A nanobody against a mycobacterial DUF3562 protein

The target was a DUF3562 domain-containing protein from Mycobacteriaceae, possibly just one domain of it: MAEIAEEQMIIRIERRLIAMYGHLPPDQVAGAIRNARARFEPSTVRDFIPLLIERRARAELAAAT

The starting binder was this nanobody: QVQLQESGGGLVQPGGSLRLSCAASGRSISTFDMSWFRQAPGKEREFVATAYSDDGSTFYADSVQGRFTVSRDNAKNTVYLQMNSLKPEDTAVYYCAILRISRGGSITPYWGQGTQVTVSS

Structure prediction before any mutation:
Amino acid sequence: MAEIAEEQMIIRIERRLIAMYGHLPPDQVAGAIRNARARFEPSTVRDFIPLLIERRARAELAAAT
Amino acid sequence: QVQLQESGGGLVQPGGSLRLSCAASGRSISTFDMSWFRQAPGKEREFVATAYSDDGSTFYADSVQGRFTVSRDNAKNTVYLQMNSLKPEDTAVYYCAILRISRGGSITPYWGQGTQVTVSS
Repeated sequence: MAEIAEEQMIIRIERRLIAMYGHLPPDQVAGAIRNARARFEPSTVRDFIPLLIERRARAELAAAT
Repeated sequence: QVQLQESGGGLVQPGGSLRLSCAASGRSISTFDMSWFRQAPGKEREFVATAYSDDGSTFYADSVQGRFTVSRDNAKNTVYLQMNSLKPEDTAVYYCAILRISRGGSITPYWGQGTQVTVSS
């Protein structure tokens, strides 16, 4: 199912961002991903949603540092 | 608008290597994330790799991590996918893609036509 593959990619993205922003609490990374997921939930271009989530979450986390 | 043309596909034995190219025309790729996807017969299209435009970082699917490398050459308006240690399960049509986000927030994908990669003994 496409939703399962999307979720697996988002999990990998979260791990990547936790490592990249190791100076931030993991809950803050999870929050940034949650905010980005909500932003793109209604989108129909699902192939790209994990990549859009990463880009938006990175922008939020970069602004916090 | 932007047009994408993949090349470099072909038949290769397991363990072999191929380098795919995706040449863009109509617009510079310097401000776009450049992504590779693939689709095997009877399967859904799946993500392979992306090269982000903002910080130059890369991201890979688990199935290709450590074997594939995505890179870009903005001067040639081209993105590459270096595929090493190829396996039969890598057999697919490979597509490059960019995502354009308009000022109004509309999201429009642009896909190349695809190039066939076949890994078979």

The site was mostly helical. On the target, V45, F48, L51 and L52 formed a hydrophobic patch beside D47, while R12, R16, E54, R55 and R58 offered charged partners. Residues are numbered sequentially along each chain, without an antibody numbering scheme. Nothing was measured in a lab, so every structure and outcome here was computed. Each step was made on the current lead, the best design up to then, and compared with it.

We began in the binder's CDR3 with P109V. This variant looked like a worse binder than the current lead in the prediction. The proline had rested against target V45, and with valine the complex could not be placed reliably. Valine is also hydrophobic, so perhaps what mattered was the ring's restraint on the loop.

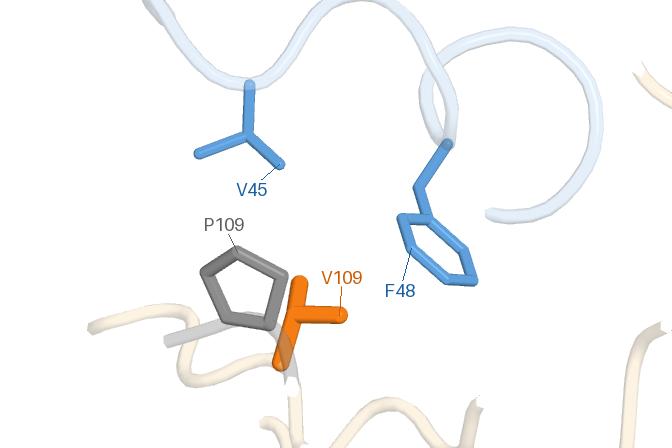
P109V near target V45 and F48, with the old side chain in gray, the new one in orange and target residues in blue. Each close-up shows one of several predicted models, with close polar atoms joined by dashes; the text counts only contacts that most of the models share.

The next step paired S53N in CDR2 with I107L in CDR3. With both in place, the binder was predicted to bind about the same. Asparagine kept the serine's hydrogen bond to target R55, and leucine lay against target V45 as isoleucine had. Each did its predecessor's job, and neither was kept.

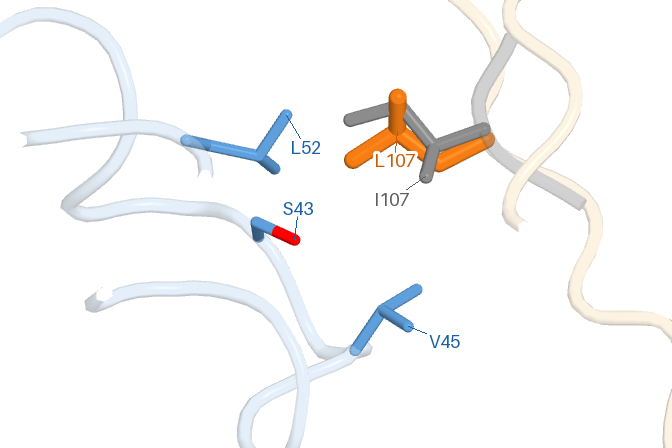
I107L with target S43, V45 and L52.

Then came Y52R and S53P, both in CDR2. Their computed effect was to weaken binding. The tyrosine had hydrogen-bonded to target E54 and leaned on E54 and R58, while the serine had bonded to target R55. No trustworthy arrangement emerged afterwards. Arginine brought positive charge toward an arginine-rich surface and proline lacks serine's hydroxyl, so either could have been responsible.

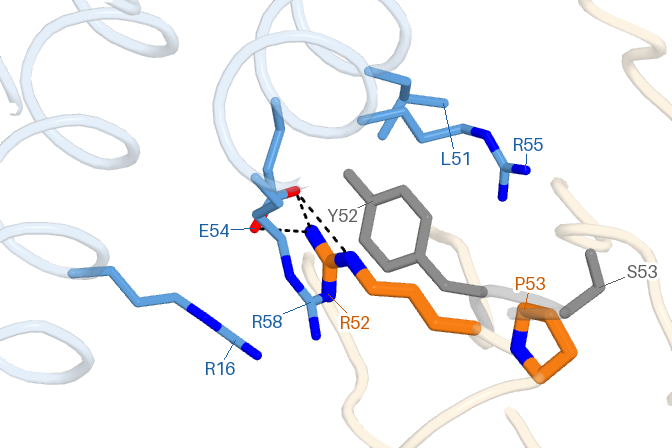
Y52R and S53P with target R16, L51, E54, R55 and R58.

The following step made Y52N alone. This variant was modelled as a poorer binder than the current lead. Again the binding geometry was left uncertain. Asparagine can form hydrogen bonds, but it probably lacked the reach and broad face that tyrosine had presented to target E54 and R58.

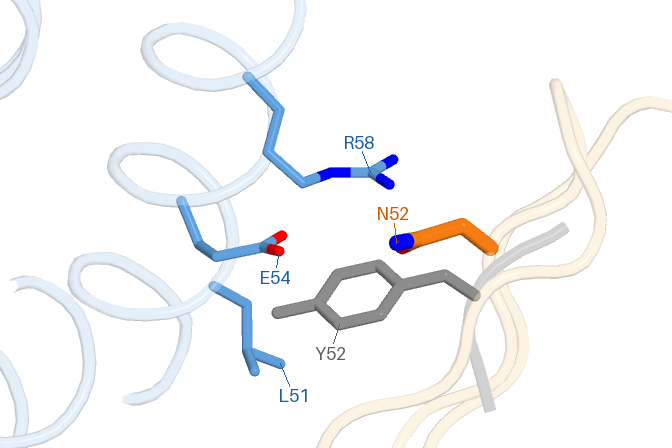
Y52N with target L51, E54 and R58.

Further along CDR2 came D54Q. With it, the binder was expected to hold the target about as well as before. The aspartate had formed salt bridges with target R55 and R58, whereas glutamine only grazed those residues and A59. The contacts did not explain why losing the bridges cost so little. The starting design remained the lead.

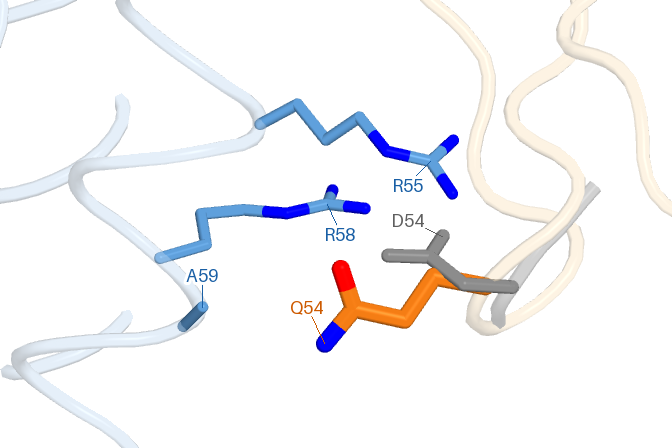
D54Q with target R55, R58 and A59.

Next door, the substitution was D55F. Its predicted effect was to leave binding much as it was. A salt bridge to target R58 gave way to an aromatic ring lying against that arginine, plausibly an even trade. Elsewhere, binder I101 reached target L52 and binder D54 stopped packing against target R55. The phenylalanine was not retained.

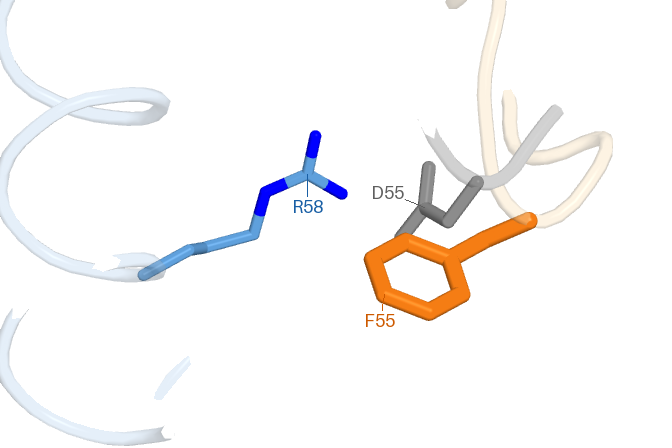
D55F with target R58.

Back in CDR3, the next step was L99V. This variant looked like a far better binder in the prediction, and it became the current lead. Valine touched target F48 and L52 just as leucine had, but its surroundings shifted. Binder I101 now met target F40 and L52, and binder D33 met target L51. Binder F47 and T50 came away from L51, and binder D54 packed less against target R55. The smaller side chain may have let CDR3 settle more closely onto the hydrophobic patch.

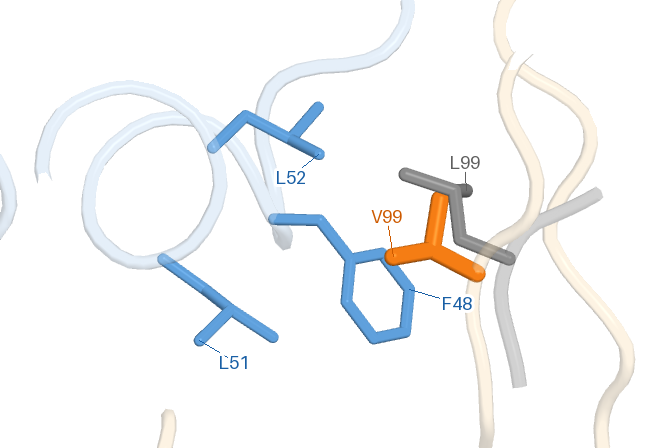
L99V with target F48, L51 and L52.

On that new lead came Y52D and D54S in CDR2. With these in place, predicted binding was far weaker. The tyrosine had lain against target R16, L51 and E54, hydrogen-bonding to the last. Its replacement made salt bridges with target R55 and R58, the partners that binder position 54 gave up as serine. Binder S57 also lost its hydrogen bond to target R16. Relocating the charge apparently did not make up for the ring, although the two substitutions could not be separated.

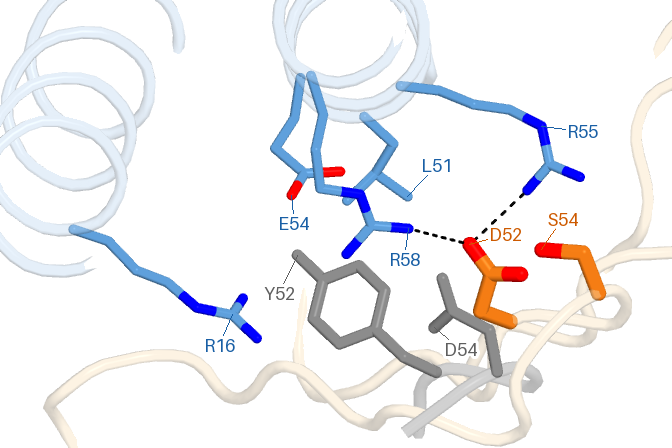
Y52D and D54S with target R16, L51, E54, R55 and R58.

The next step combined F32Y in CDR1 with V99L in CDR3. What they did to computed binding was weaken it greatly. Binder position 32 had no lasting contact with the target in either form. The restored leucine still touched target F48 and L52, but binder I101 lost target F40 and L52. This mirrored the earlier gain and pointed toward the leucine, though a contribution from the tyrosine remained possible.

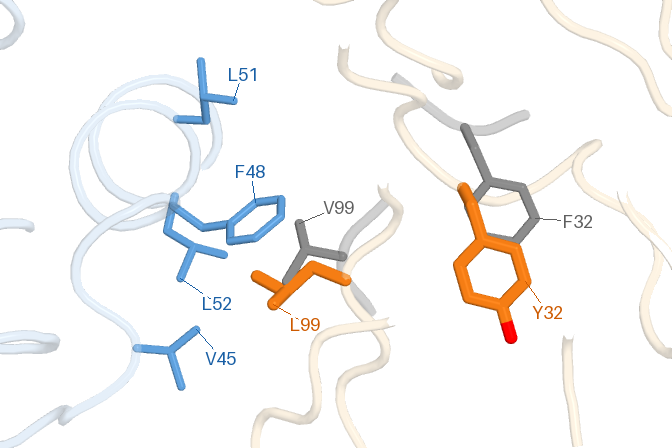
V99L and F32Y with target V45, F48, L51 and L52.

Then CDR2 received D55N. This variant was predicted to bind better, and it replaced the current lead. By now the aspartate was only brushing target R16, M20 and R58, and asparagine just brushed R58. Binder F47 and T50 regained target L51, while binder D33 shifted its packing from L51 to target R55. Perhaps a charge without a firm partner was better removed, but the local contacts gave no clear explanation.

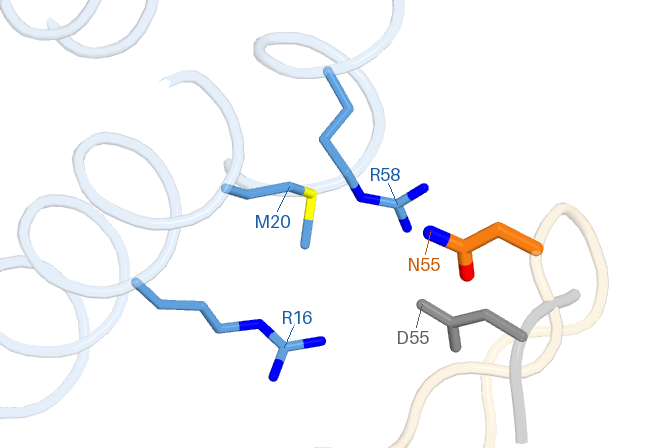
D55N with target R16, M20 and R58.

In CDR3, I101L followed. With leucine there, the binder was expected to bind about equally well. Isoleucine had touched target F40 and L52, and leucine retained only F40. The position seemed to tolerate a differently branched hydrophobic side chain, and the lead kept its isoleucine.

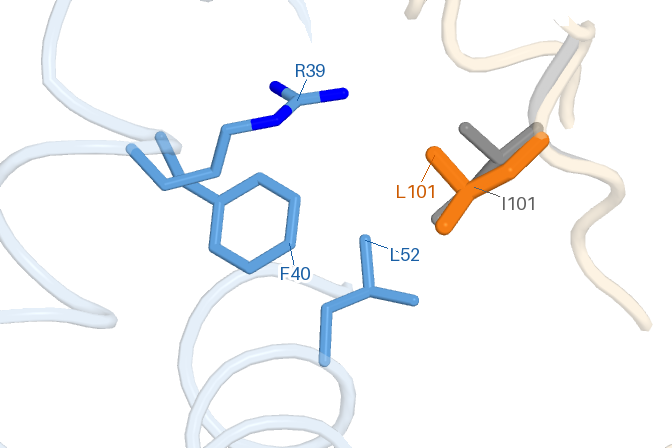
I101L with target R39, F40 and L52.

The next pair was T50K in CDR2 and I98P in CDR3. Their modelled effect was to weaken binding sharply. Threonine had sat against target L51, and isoleucine had made only glancing contact with target F48. The variant yielded no dependable picture of the complex. A long, charged lysine may have fitted badly beside L51, or proline may have distorted the base of CDR3.

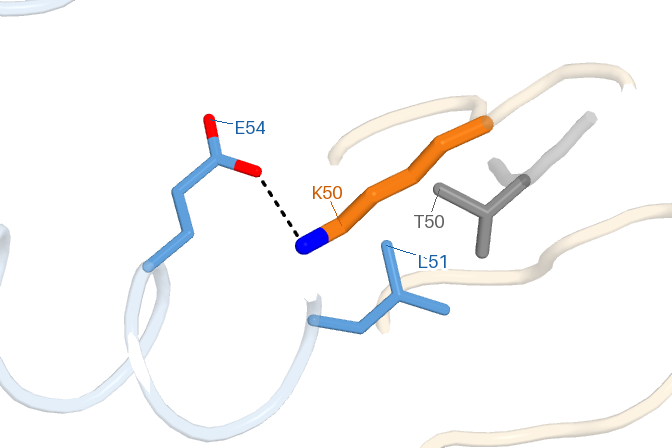
T50K with target L51 and E54.

After that came D54N in CDR2 with I107V in CDR3. This variant looked far worse than the current lead in predicted binding. Valine preserved the contacts with target V45 and L52. Asparagine stayed against target R55 but could not form the salt bridges to R55 and R58. Binder S53 gained a hydrogen bond to target R55, while binder S57 lost one to target R16. The missing charge was a plausible cause, though the neutral result of D54Q earlier argued for caution.

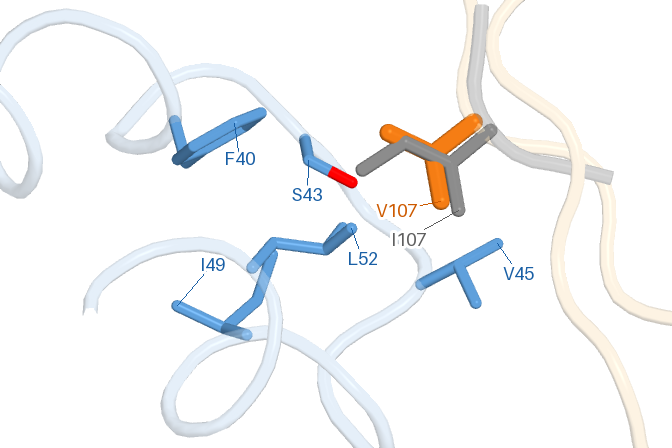
I107V with target F40, S43, V45, I49 and L52.

The following step was P109K in CDR3. With lysine in place, the binder was computed to bind much more weakly. Proline had been nestled against target V45 and F48, and without it no convincing docking was found. Since both valine and lysine had fared badly here, the compact, rigid ring seemed the likeliest requirement.

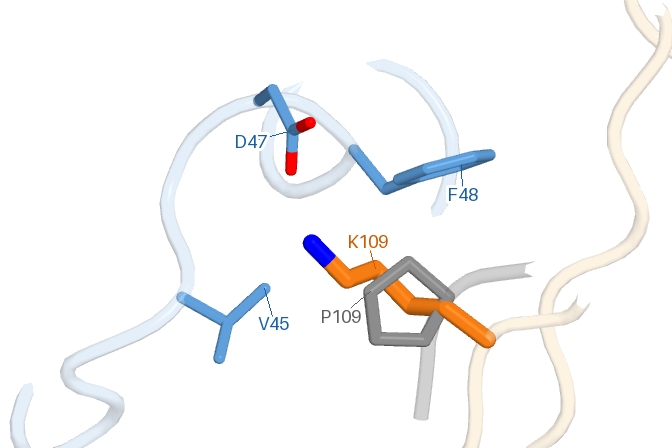
P109K with target V45, D47 and F48.

CDR2 was changed again with Y52I. Its predicted effect was a large loss of binding strength. Tyrosine had spanned target L51, E54 and R55 and hydrogen-bonded to E54, while isoleucine scarcely reached L51 and R55. Nearby, binder D54 lost its salt bridge to target R58. Hydrophobicity alone was apparently no substitute for a long ring with a polar tip.

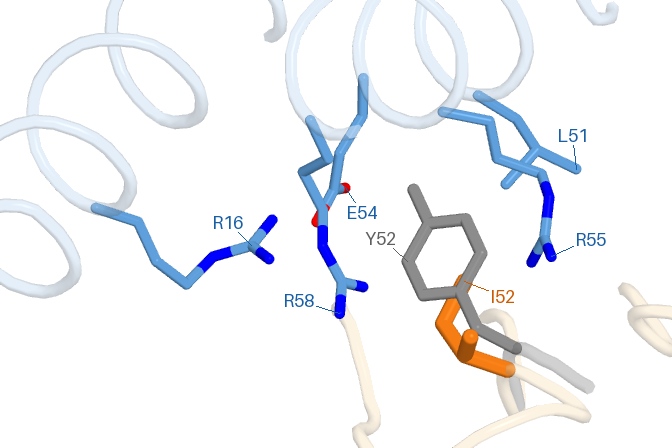
Y52I with target R16, L51, E54, R55 and R58.

In the same loop, D54Q was then combined with N55A. This variant was modelled as a far poorer binder than the current lead. Glutamine offered a hydrogen bond to target R58 in place of the salt bridges to R55 and R58, and alanine lost the asparagine's faint touch on R58. Binder Y52 came off target R55, and binder S57 lost its bond to target R16. Because D54Q had been harmless in the starting design, either the charge mattered more in this background or the alanine contributed.

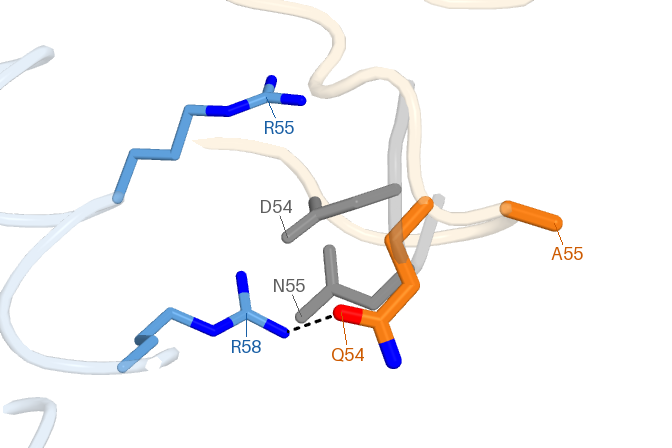
D54Q and N55A with target R55 and R58.

Then came T50N in CDR2 with V99N in CDR3. With both in place, the binder was predicted to bind better, and this became the current lead. Binder N50 lay against target L51 and binder N99 against target F48, as their predecessors had, while binder I101 lost target F40. These contacts did not account for the gain, and neither substitution could be credited alone.

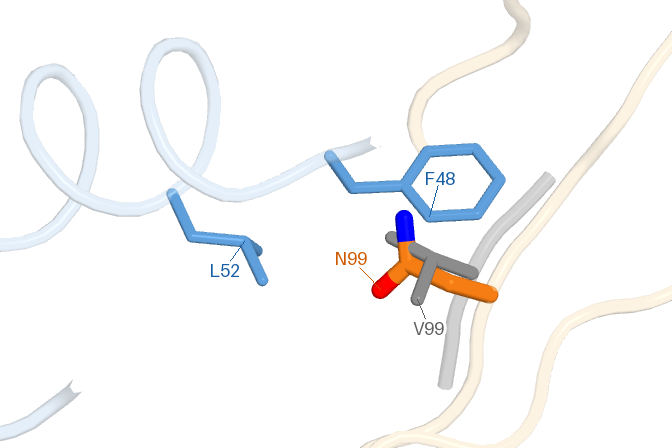
V99N with target F48 and L52.

That design was the best overall. It differed from the start by T50N, D55N and L99N, had a confidently modelled interface, and was predicted to bind far better.

Its sequence was: QVQLQESGGGLVQPGGSLRLSCAASGRSISTFDMSWFRQAPGKEREFVANAYSDNGSTFYADSVQGRFTVSRDNAKNTVYLQMNSLKPEDTAVYYCAINRISRGGSITPYWGQGTQVTVSS

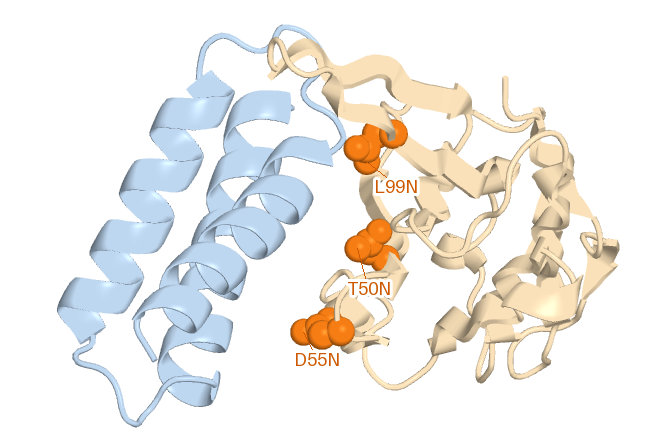
The whole final complex, with the target in pale blue, the binder in pale orange and the side chains that differ from the start as orange spheres.

So what did this target want? The predictions favored a well-covered hydrophobic patch. Binder F37, A97, N99, P109 and W111 surrounded target F48, while binder I101 and I107 covered target L52. Around them, binder R45 paired with target D47, binder D33 with target R55 and binder D62 with target R12, and binder F59 lay across target M9, R12, I13 and R16. Most of these binder residues were never varied, so their importance was inferred from contacts alone.

Among the binder positions that were varied, the predictions favored tyrosine at 52, reaching target E54, and proline at 109, against target V45 and F48. Every replacement tried at either position fared worse. They favored something less bulky than leucine at 99, a modest uncharged side chain at 50 and asparagine over aspartate at 55, while leucine was tolerated at 101 and 107. Aspartate was the safer choice at 54, facing target R55 and R58, although its removal was costly only alongside other substitutions. The combination of lysine at 50 and proline at 98 was best avoided.